# Reading a nanobody interface on a TfoX C-terminal domain-containing protein

The target, a TfoX C-terminal domain-containing protein from Candidatus Peregrinibacteria, possibly shown as a single domain: MGQLKTLPNIGKKMEKHLSEIGVSTLNDLKKMGALEAWRRIRAKDPQKDCCICALYALEGAIMGIRWHELPEKVKEALREKANEERTASF

The starting nanobody (VHH): DVQLVESGGGSVQAGGSLRLSCAASGKTFALRGMGWFRQAPGKEREGVAAGSTDGGTTYYADSVKGRFTVSLDNAENTVYLQMNSLKPEDTALYYCAARVLNLPTYGREKDYNYWGQGTQVTVSS

Backbone model:
Amino acid sequence: MGQLKTLPNIGKKMEKHLSEIGVSTLNDLKKMGALEAWRRIRAKDPQKDCCICALYALEGAIMGIRWHELPEKVKEALREKANEERTASF
Amino acid sequence: DVQLVESGGGSVQAGGSLRLSCAASGKTFALRGMGWFRQAPGKEREGVAAGSTDGGTTYYADSVKGRFTVSLDNAENTVYLQMNSLKPEDTALYYCAARVLNLPTYGREKDYNYWGQGTQVTVSS
């Protein structure tokens, strides 16, 4: 159990996922960014359903806010990139 | 949300200089990059220069490299474009733009989420 649990939106399960991709601190998460972290979590466990809410949670953690408080433009941008990832994989 | 207000446009003779400014206000904590696009009459809007808010990356279109300099002042939430050695082909409506994701390419119009109203730059021969 690391310091990531002190961030908004990050619980024990997400902290475990982040540790598995080499992210243990807020600085690690900021350097990687929410979208890339989300992509890597999905890549390590494609059987897990890592929903769009998890992506919002990661971005909110970086910003220091609860994910439902993300500006709509941020959520729109994240949704767009998440959809591109789904259509680009084969 | 975020508002962008440009200033500094105007008319100048070829070889001259102008400096554009763009002040961001509102939820600026969400911004990851700011930059400048331009649209000449009858042409598609094109990326000119941009930078990341953390200061680690700058982008310039090939047509402006060595003549234009983009800089960000995070304390003022302001991006500047210093335009030197201006040419008539630089005549365009210049837009400030800001984006909320840290993406690898900075010249793609569709990656920017907030836009100013534009400021006219006219370069006469």
């Amino acid at each position: 159990m690391g310091q990531l649990k002190t961030l908004p939106n990050i619980g024990k399960k997400m902290e475990k996922h982040l540790s598995e991709i080499g992210v243990s601190t807020l600085n690690d998460l900021k350097k990687m960014g929410a979208l890339e972290a989300w992509r890597r979590i999905r890549a390590k466990d494609p059987q897990k359903d890592c929903c769009i809410c998890a992506l919002y949670a990661l971005e909110g953690a970086i910003m220091g806010i609860r994910w439902h408080e993300l500006p709509e433009k941020v959520k729109e941008a994240l949704r767009e990139k998440a959809n591109e990832e789904r259509t680009a994989s084969f | 949300d975020v508002q962008l207000v440009e200033s500094g446009g105007g008319s100048v003779q070829a070889g001259g200089s102008l400096r554009l400014s763009c002040a961001a206000s509102g939820k600026t904590f969400a911004l990851r990059g700011m930059g400048w696009f331009r649209q000449a009459p009858g042409k598609e809007r094109e990326g000119v220069a941009a930078g990341s808010t953390d200061g680690g990356t700058t982008y310039y279109a090939d047509s402006v490299k060595g003549r234009f300099t983009v800089s960000l002042d995070n304390a003022e939430n302001t991006v500047y474009l210093q335009m030197n050695s201006l040419k008539p082909e630089d005549t365009a409506l210049y837009y400030c733009a800001a984006r909320v994701l840290n993406l690898p390419t900075y010249g793609r119009e569709k990656d920017y989420n907030y836009w100013g109203q534009g400021t006219q730059v006219t370069v006469s021969s």

The site is mostly helical, mixing nonpolar residues such as M63, V74 and L78 with charged ones such as E59, K73 and K81. The nanobody meets it through its CDR1 and CDR3 loops. Numbering runs sequentially along each chain and follows no antibody scheme.

Every structure and binding effect here comes from computation, not measurement. Each design modifies the working design, the best so far, and is compared with it. All substitutions are in the nanobody.

## CDR3 position 103 and the CDR1 loop

What does L103->R do in CDR3?

Result: Predicted affinity decreases. The leucine rests against target K81, whereas the arginine design cannot be placed reliably on the target. A lysine offers a greasy stem but a positive tip, so an arginine beside it may be repelled.

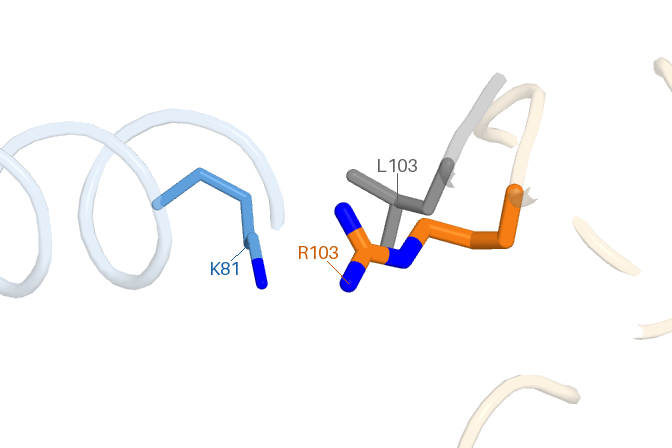
L103->R beside target K81, with the old side chain gray, the new one orange and target residues blue. Each close-up shows one of several predicted models, with close polar atoms joined by dashes; the text counts only contacts that most of the models share.

How does F29->L + A30->G + L103->G fare?

Result: It underperforms in silico, and its binding geometry is uncertain. In the working design, F29 lies against target M63 and P71, A30 grazes those residues and V74, and L103 leans on K81. All three substitutions remove nonpolar surface, and glycine loosens loops, but their effects cannot be separated.

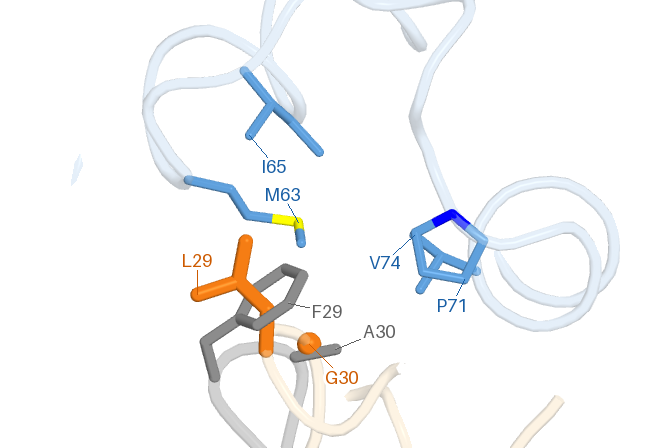
F29->L + A30->G near target M63, I65, P71 and V74.

What follows from A30->M in CDR1?

Result: Predicted affinity increases, and this becomes the working design. Where alanine only skims the surface, methionine settles against target P71, K73 and V74. Its long, flexible side chain probably reaches nonpolar surface that a methyl group cannot cover.

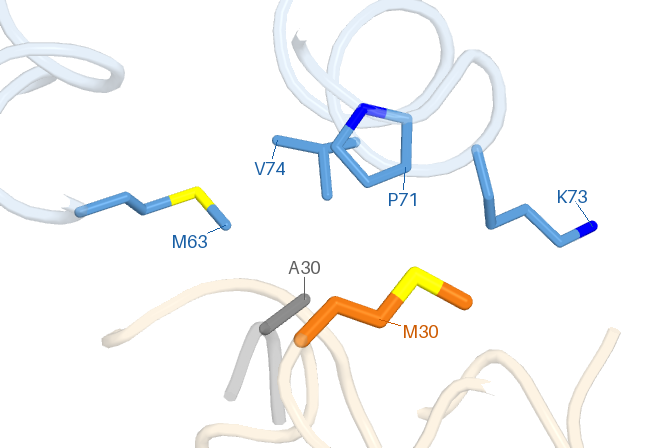
A30->M with target M63, P71, K73 and V74.

What happens with F29->L alone?

Result: Predicted affinity is essentially unchanged, so F29 stays. The ring touches target M63 and P71, while leucine keeps no lasting contact. With the nanobody's M30 in place, the ring's contacts appear to add little.

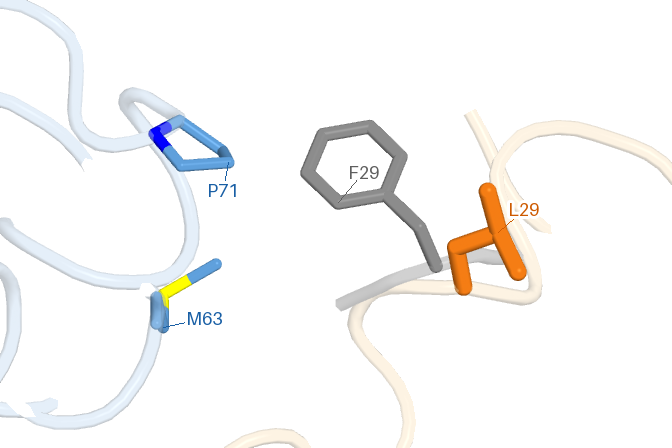
F29->L near target M63 and P71.

## CDR3 along the helix from target K73 to K81

What is the effect of Y114->V, at the end of CDR3?

Result: The design performs about equally in silico and is not adopted. Valine sits against target K73 just as tyrosine does, suggesting that this contact needs neither a ring nor a hydroxyl.

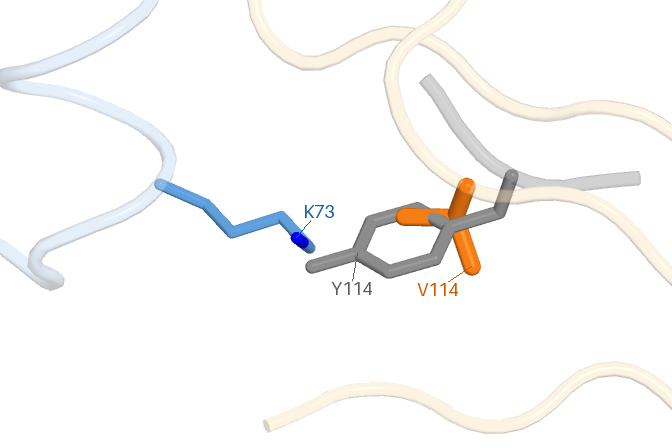
Y114->V beside target K73.

And what about Y114->L?

Result: The complex is predicted to be about as stable as before, and Y114 remains. Leucine only brushes target K73. Since even this lighter touch costs nothing evident, position 114 seems peripheral.

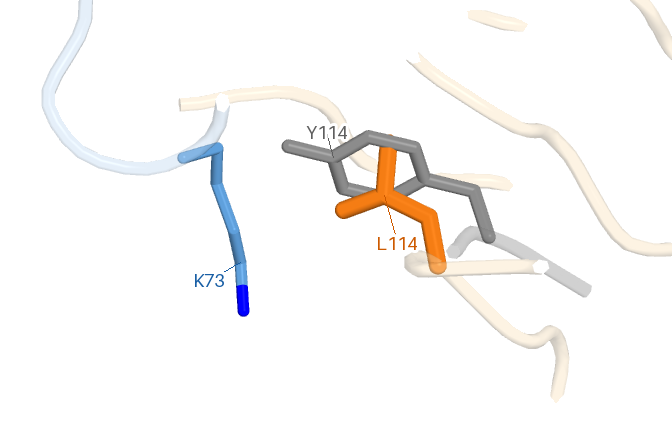
Y114->L beside target K73.

How does V100->L + L103->F + P104->S compare?

Result: The combination is predicted to destabilize the complex. Position 100 moves from target V74 to K73, and Y114 loses its own contact with K73. F103 keeps target K81 and adds L35, while neither proline nor serine at 104 holds on to the target. Losing proline's rigidity could matter, but the contacts do not single out a cause.

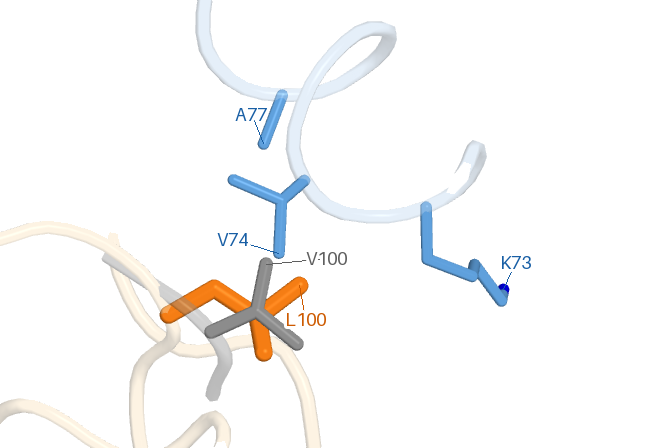
V100->L with target K73, V74 and A77.

What does L101->F do in the middle of this stretch?

Result: Predicted affinity decreases sharply. Leucine nestles against target A77 and L78, but phenylalanine yields no dependable model of the complex. Both are hydrophobic, so shape is the likely problem: a broad, flat ring may not fit where a branched chain does.

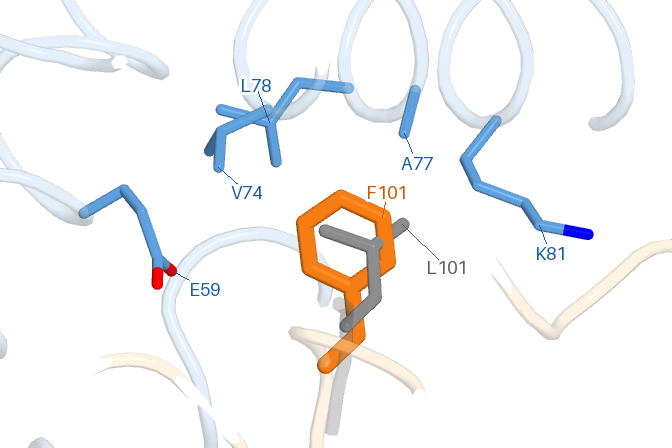
L101->F among target E59, V74, A77, L78 and K81.

What about L101->G?

Result: It underperforms by a wide margin in silico, again without a settled binding mode. Glycine has no side chain to cover target A77 and L78. With both a larger and a smaller residue faring badly, this spot seems closely matched to leucine.

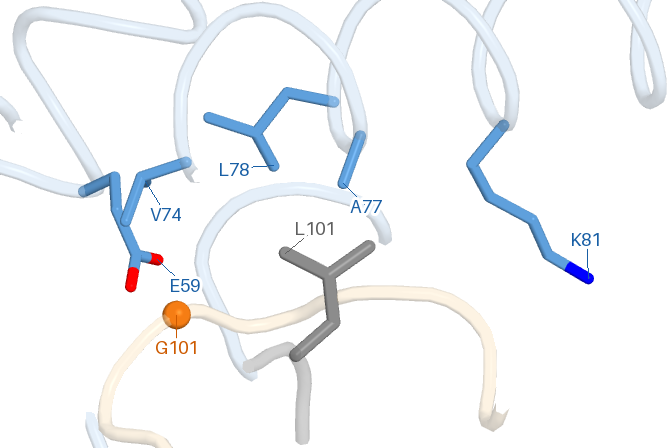
L101->G among target E59, V74, A77, L78 and K81.

How does the complex respond to D111->R in CDR3?

Result: The substitution is predicted to destabilize it strongly. The aspartate forms a salt bridge with target K81, and with arginine the nanobody's position becomes uncertain. Reversing the charge presumably trades attraction for repulsion.

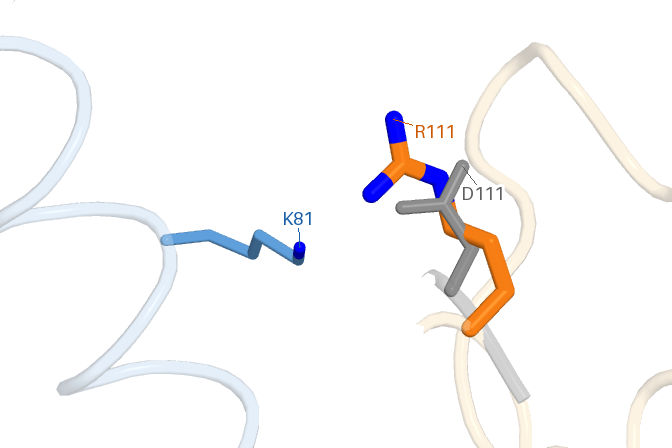
D111->R beside target K81.

What does T105->D change in the same loop?

Result: Predicted affinity holds about level, and T105 is kept. Neither residue engages the target consistently, so the new charge has no apparent partner. Elsewhere, the nanobody's F29 slips off target M63 without evident cost.

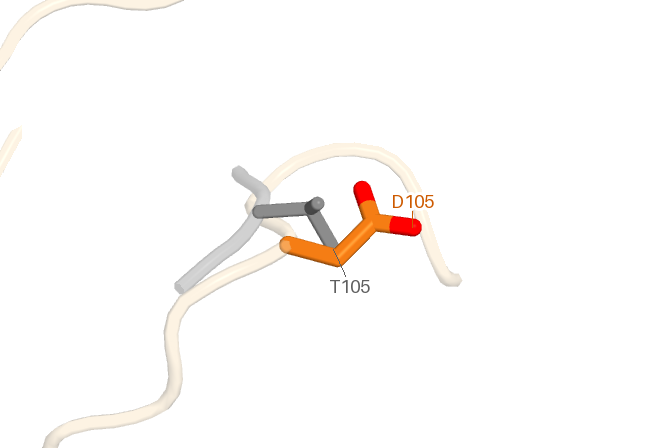
T105->D, with no target residue close enough to draw.

## Charged positions and their neighbors

What is the outcome of R32->G in CDR1?

Result: Predicted affinity decreases steeply, and no trustworthy arrangement emerges. R32 forms a salt bridge with target E59 in the starting design, but in the working design it only grazes E59 and M63. Such light contact does not explain so large a loss. Glycine may loosen CDR1, or a positive charge near E59 may help even without close pairing.

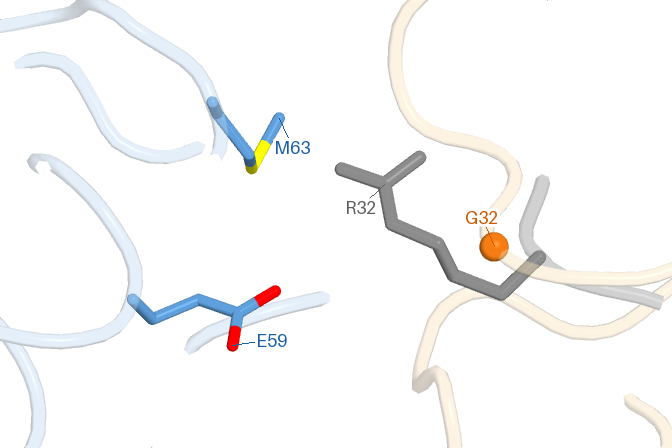
R32->G near target E59 and M63.

How does D111->G fare in CDR3?

Result: It underperforms in silico, leaving the docking in doubt. Glycine cannot make the aspartate's salt bridge to target K81. The loss is smaller than with arginine, which fits the idea that removing the attraction hurts and adding repulsion hurts more.

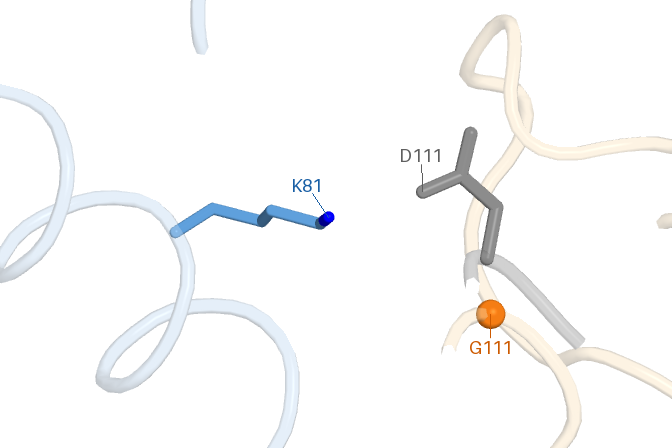
D111->G beside target K81.

What comes of R32->K + T57->D + L103->F, spanning all three CDRs?

Result: The set is predicted to stabilize the complex and becomes the working design. Unlike the loosely placed arginine, K32 forms a salt bridge with target E59 and lies along M63. In CDR2, D57 just reaches target K31, where threonine has no regular contact. F103 takes over leucine's place against target K81, and the nanobody's R108 no longer sits close to that like charge. The restored salt bridge is a plausible contributor, but no substitution can be credited alone.

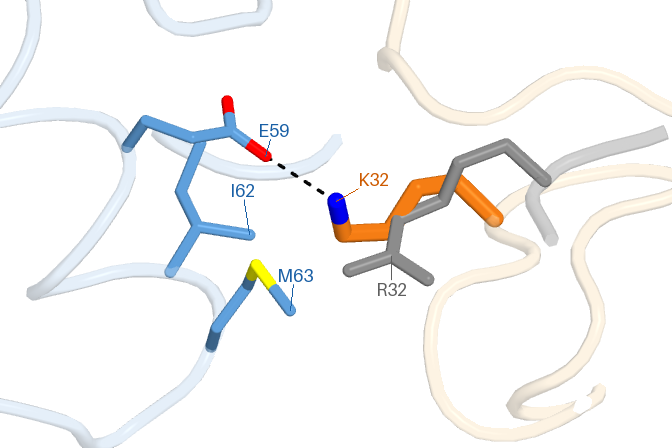
R32->K with target E59, I62 and M63.

## CDR3 position 100 and the surrounding interface

What does V100->L do on its own?

Result: It outperforms the working design in silico and replaces it. Valine rests on target V74, whereas the longer leucine lies against K73, probably along the lysine's hydrocarbon stem. The earlier loss with V100->L + L103->F + P104->S may therefore reflect P104->S or the different background.

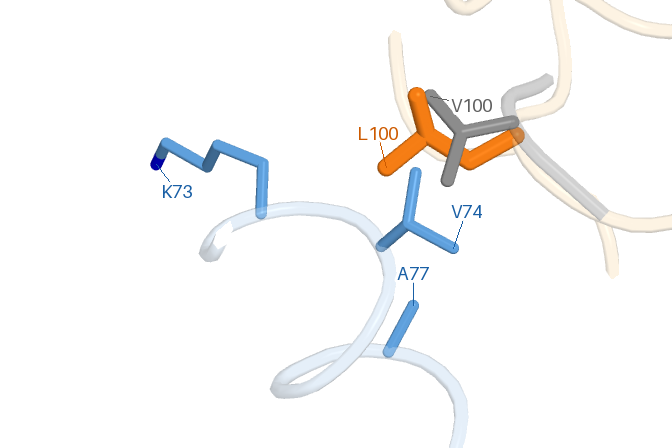
V100->L with target K73, V74 and A77.

What happens with L100->P?

Result: Predicted affinity decreases greatly, and the complex cannot be modelled with confidence. Proline lacks the reach that brings leucine to target K73. It also constrains the backbone, which could displace the neighboring L101.

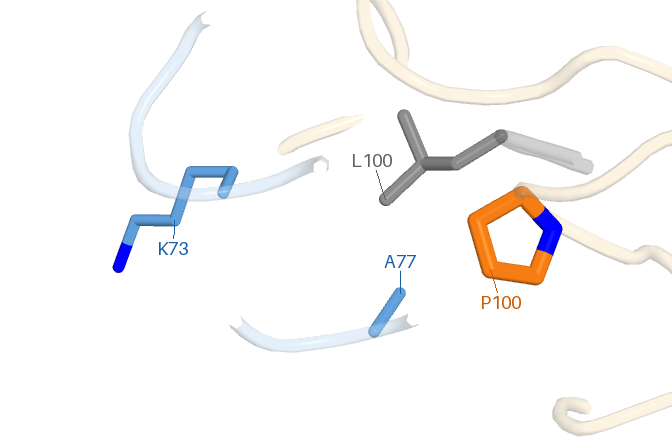
L100->P near target K73 and A77.

How does K32->A + F103->L + Y114->M compare?

Result: These substitutions are predicted to destabilize the complex severely. A32 gives up both the salt bridge to target E59 and the contact with M63. L103 only skims target L35 and K81, in place of the ring's firmer contact with K81, and M114 loses tyrosine's faint touch on K73.

The changes spread further. The nanobody's M30 leaves target K73, its D54 loses a salt bridge to target K30, and its R108 again approaches K81. Nanobody N102 swaps side-on contact with target K30 for a hydrogen bond to that residue's backbone, and F29 regains target M63. Losing K32 is a reasonable suspect, given the R32->G result, but it is not isolated here.

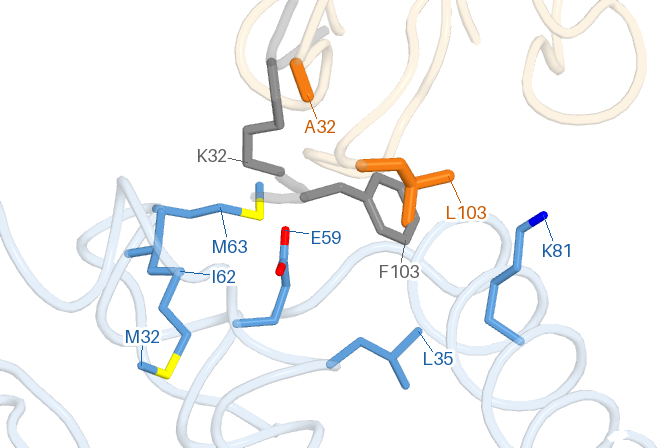
K32->A + F103->L with target M32, L35, E59, I62, M63 and K81.

What is the effect of G56->Q + L100->Y + L101->K?

Result: The design underperforms badly in silico, with no reliable placement on the target. G56, in CDR2, has no persistent target contact to lose, but L100 sits on target K73 and L101 on A77 and L78. Lysine at 101 would bring a charge onto that nonpolar patch, and tyrosine may crowd position 100. The sensitivity of 101 makes it a likely cause, though any of the three could contribute.

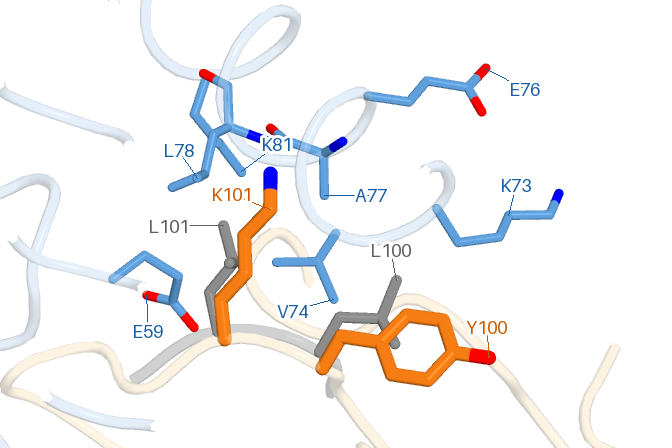
L100->Y + L101->K laid onto the working design's pose, near target E59, K73, V74, E76, A77, L78 and K81.

## What this target wants from a binder

The best design overall carries A30->M + R32->K + T57->D + V100->L + L103->F: DVQLVESGGGSVQAGGSLRLSCAASGKTFMLKGMGWFRQAPGKEREGVAAGSTDGGDTYYADSVKGRFTVSLDNAENTVYLQMNSLKPEDTALYYCAARLLNFPTYGREKDYNYWGQGTQVTVSS

Its predicted affinity is far higher than that of the starting nanobody, and its interface is modelled with confidence.

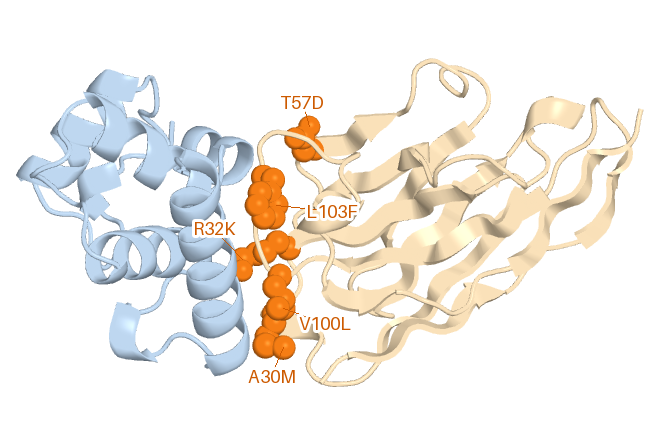
The whole final complex, with the target pale blue, the nanobody pale orange and side chains that differ from the start as orange spheres.

The predictions favor a nonpolar core of well-fitted side chains. In the nanobody, that means leucine at 101 against target A77 and L78, leucine at 100 against K73, and methionine at 30 across P71, K73 and V74. Position 103 appears to suit a hydrophobic residue against target K81, although phenylalanine's advantage over leucine is never tested alone.

Around that core, they favor complementary charges: an acid at 111 for target K81 and a long basic residue at 32 for target E59. The final model also pairs nanobody D54 with target K30, rests N102 on that same lysine, sets P104 against target M32 and E36, and hydrogen-bonds the backbone of K110 to target K81. None of these further contacts is probed in isolation. Positions 29, 105 and 114 tolerate the single substitutions tried, without gain.

The predictions argue against arginine at 103 or 111 beside target K81, glycine at 32, 101 or 111, proline at 100, and a bulky ring at 101.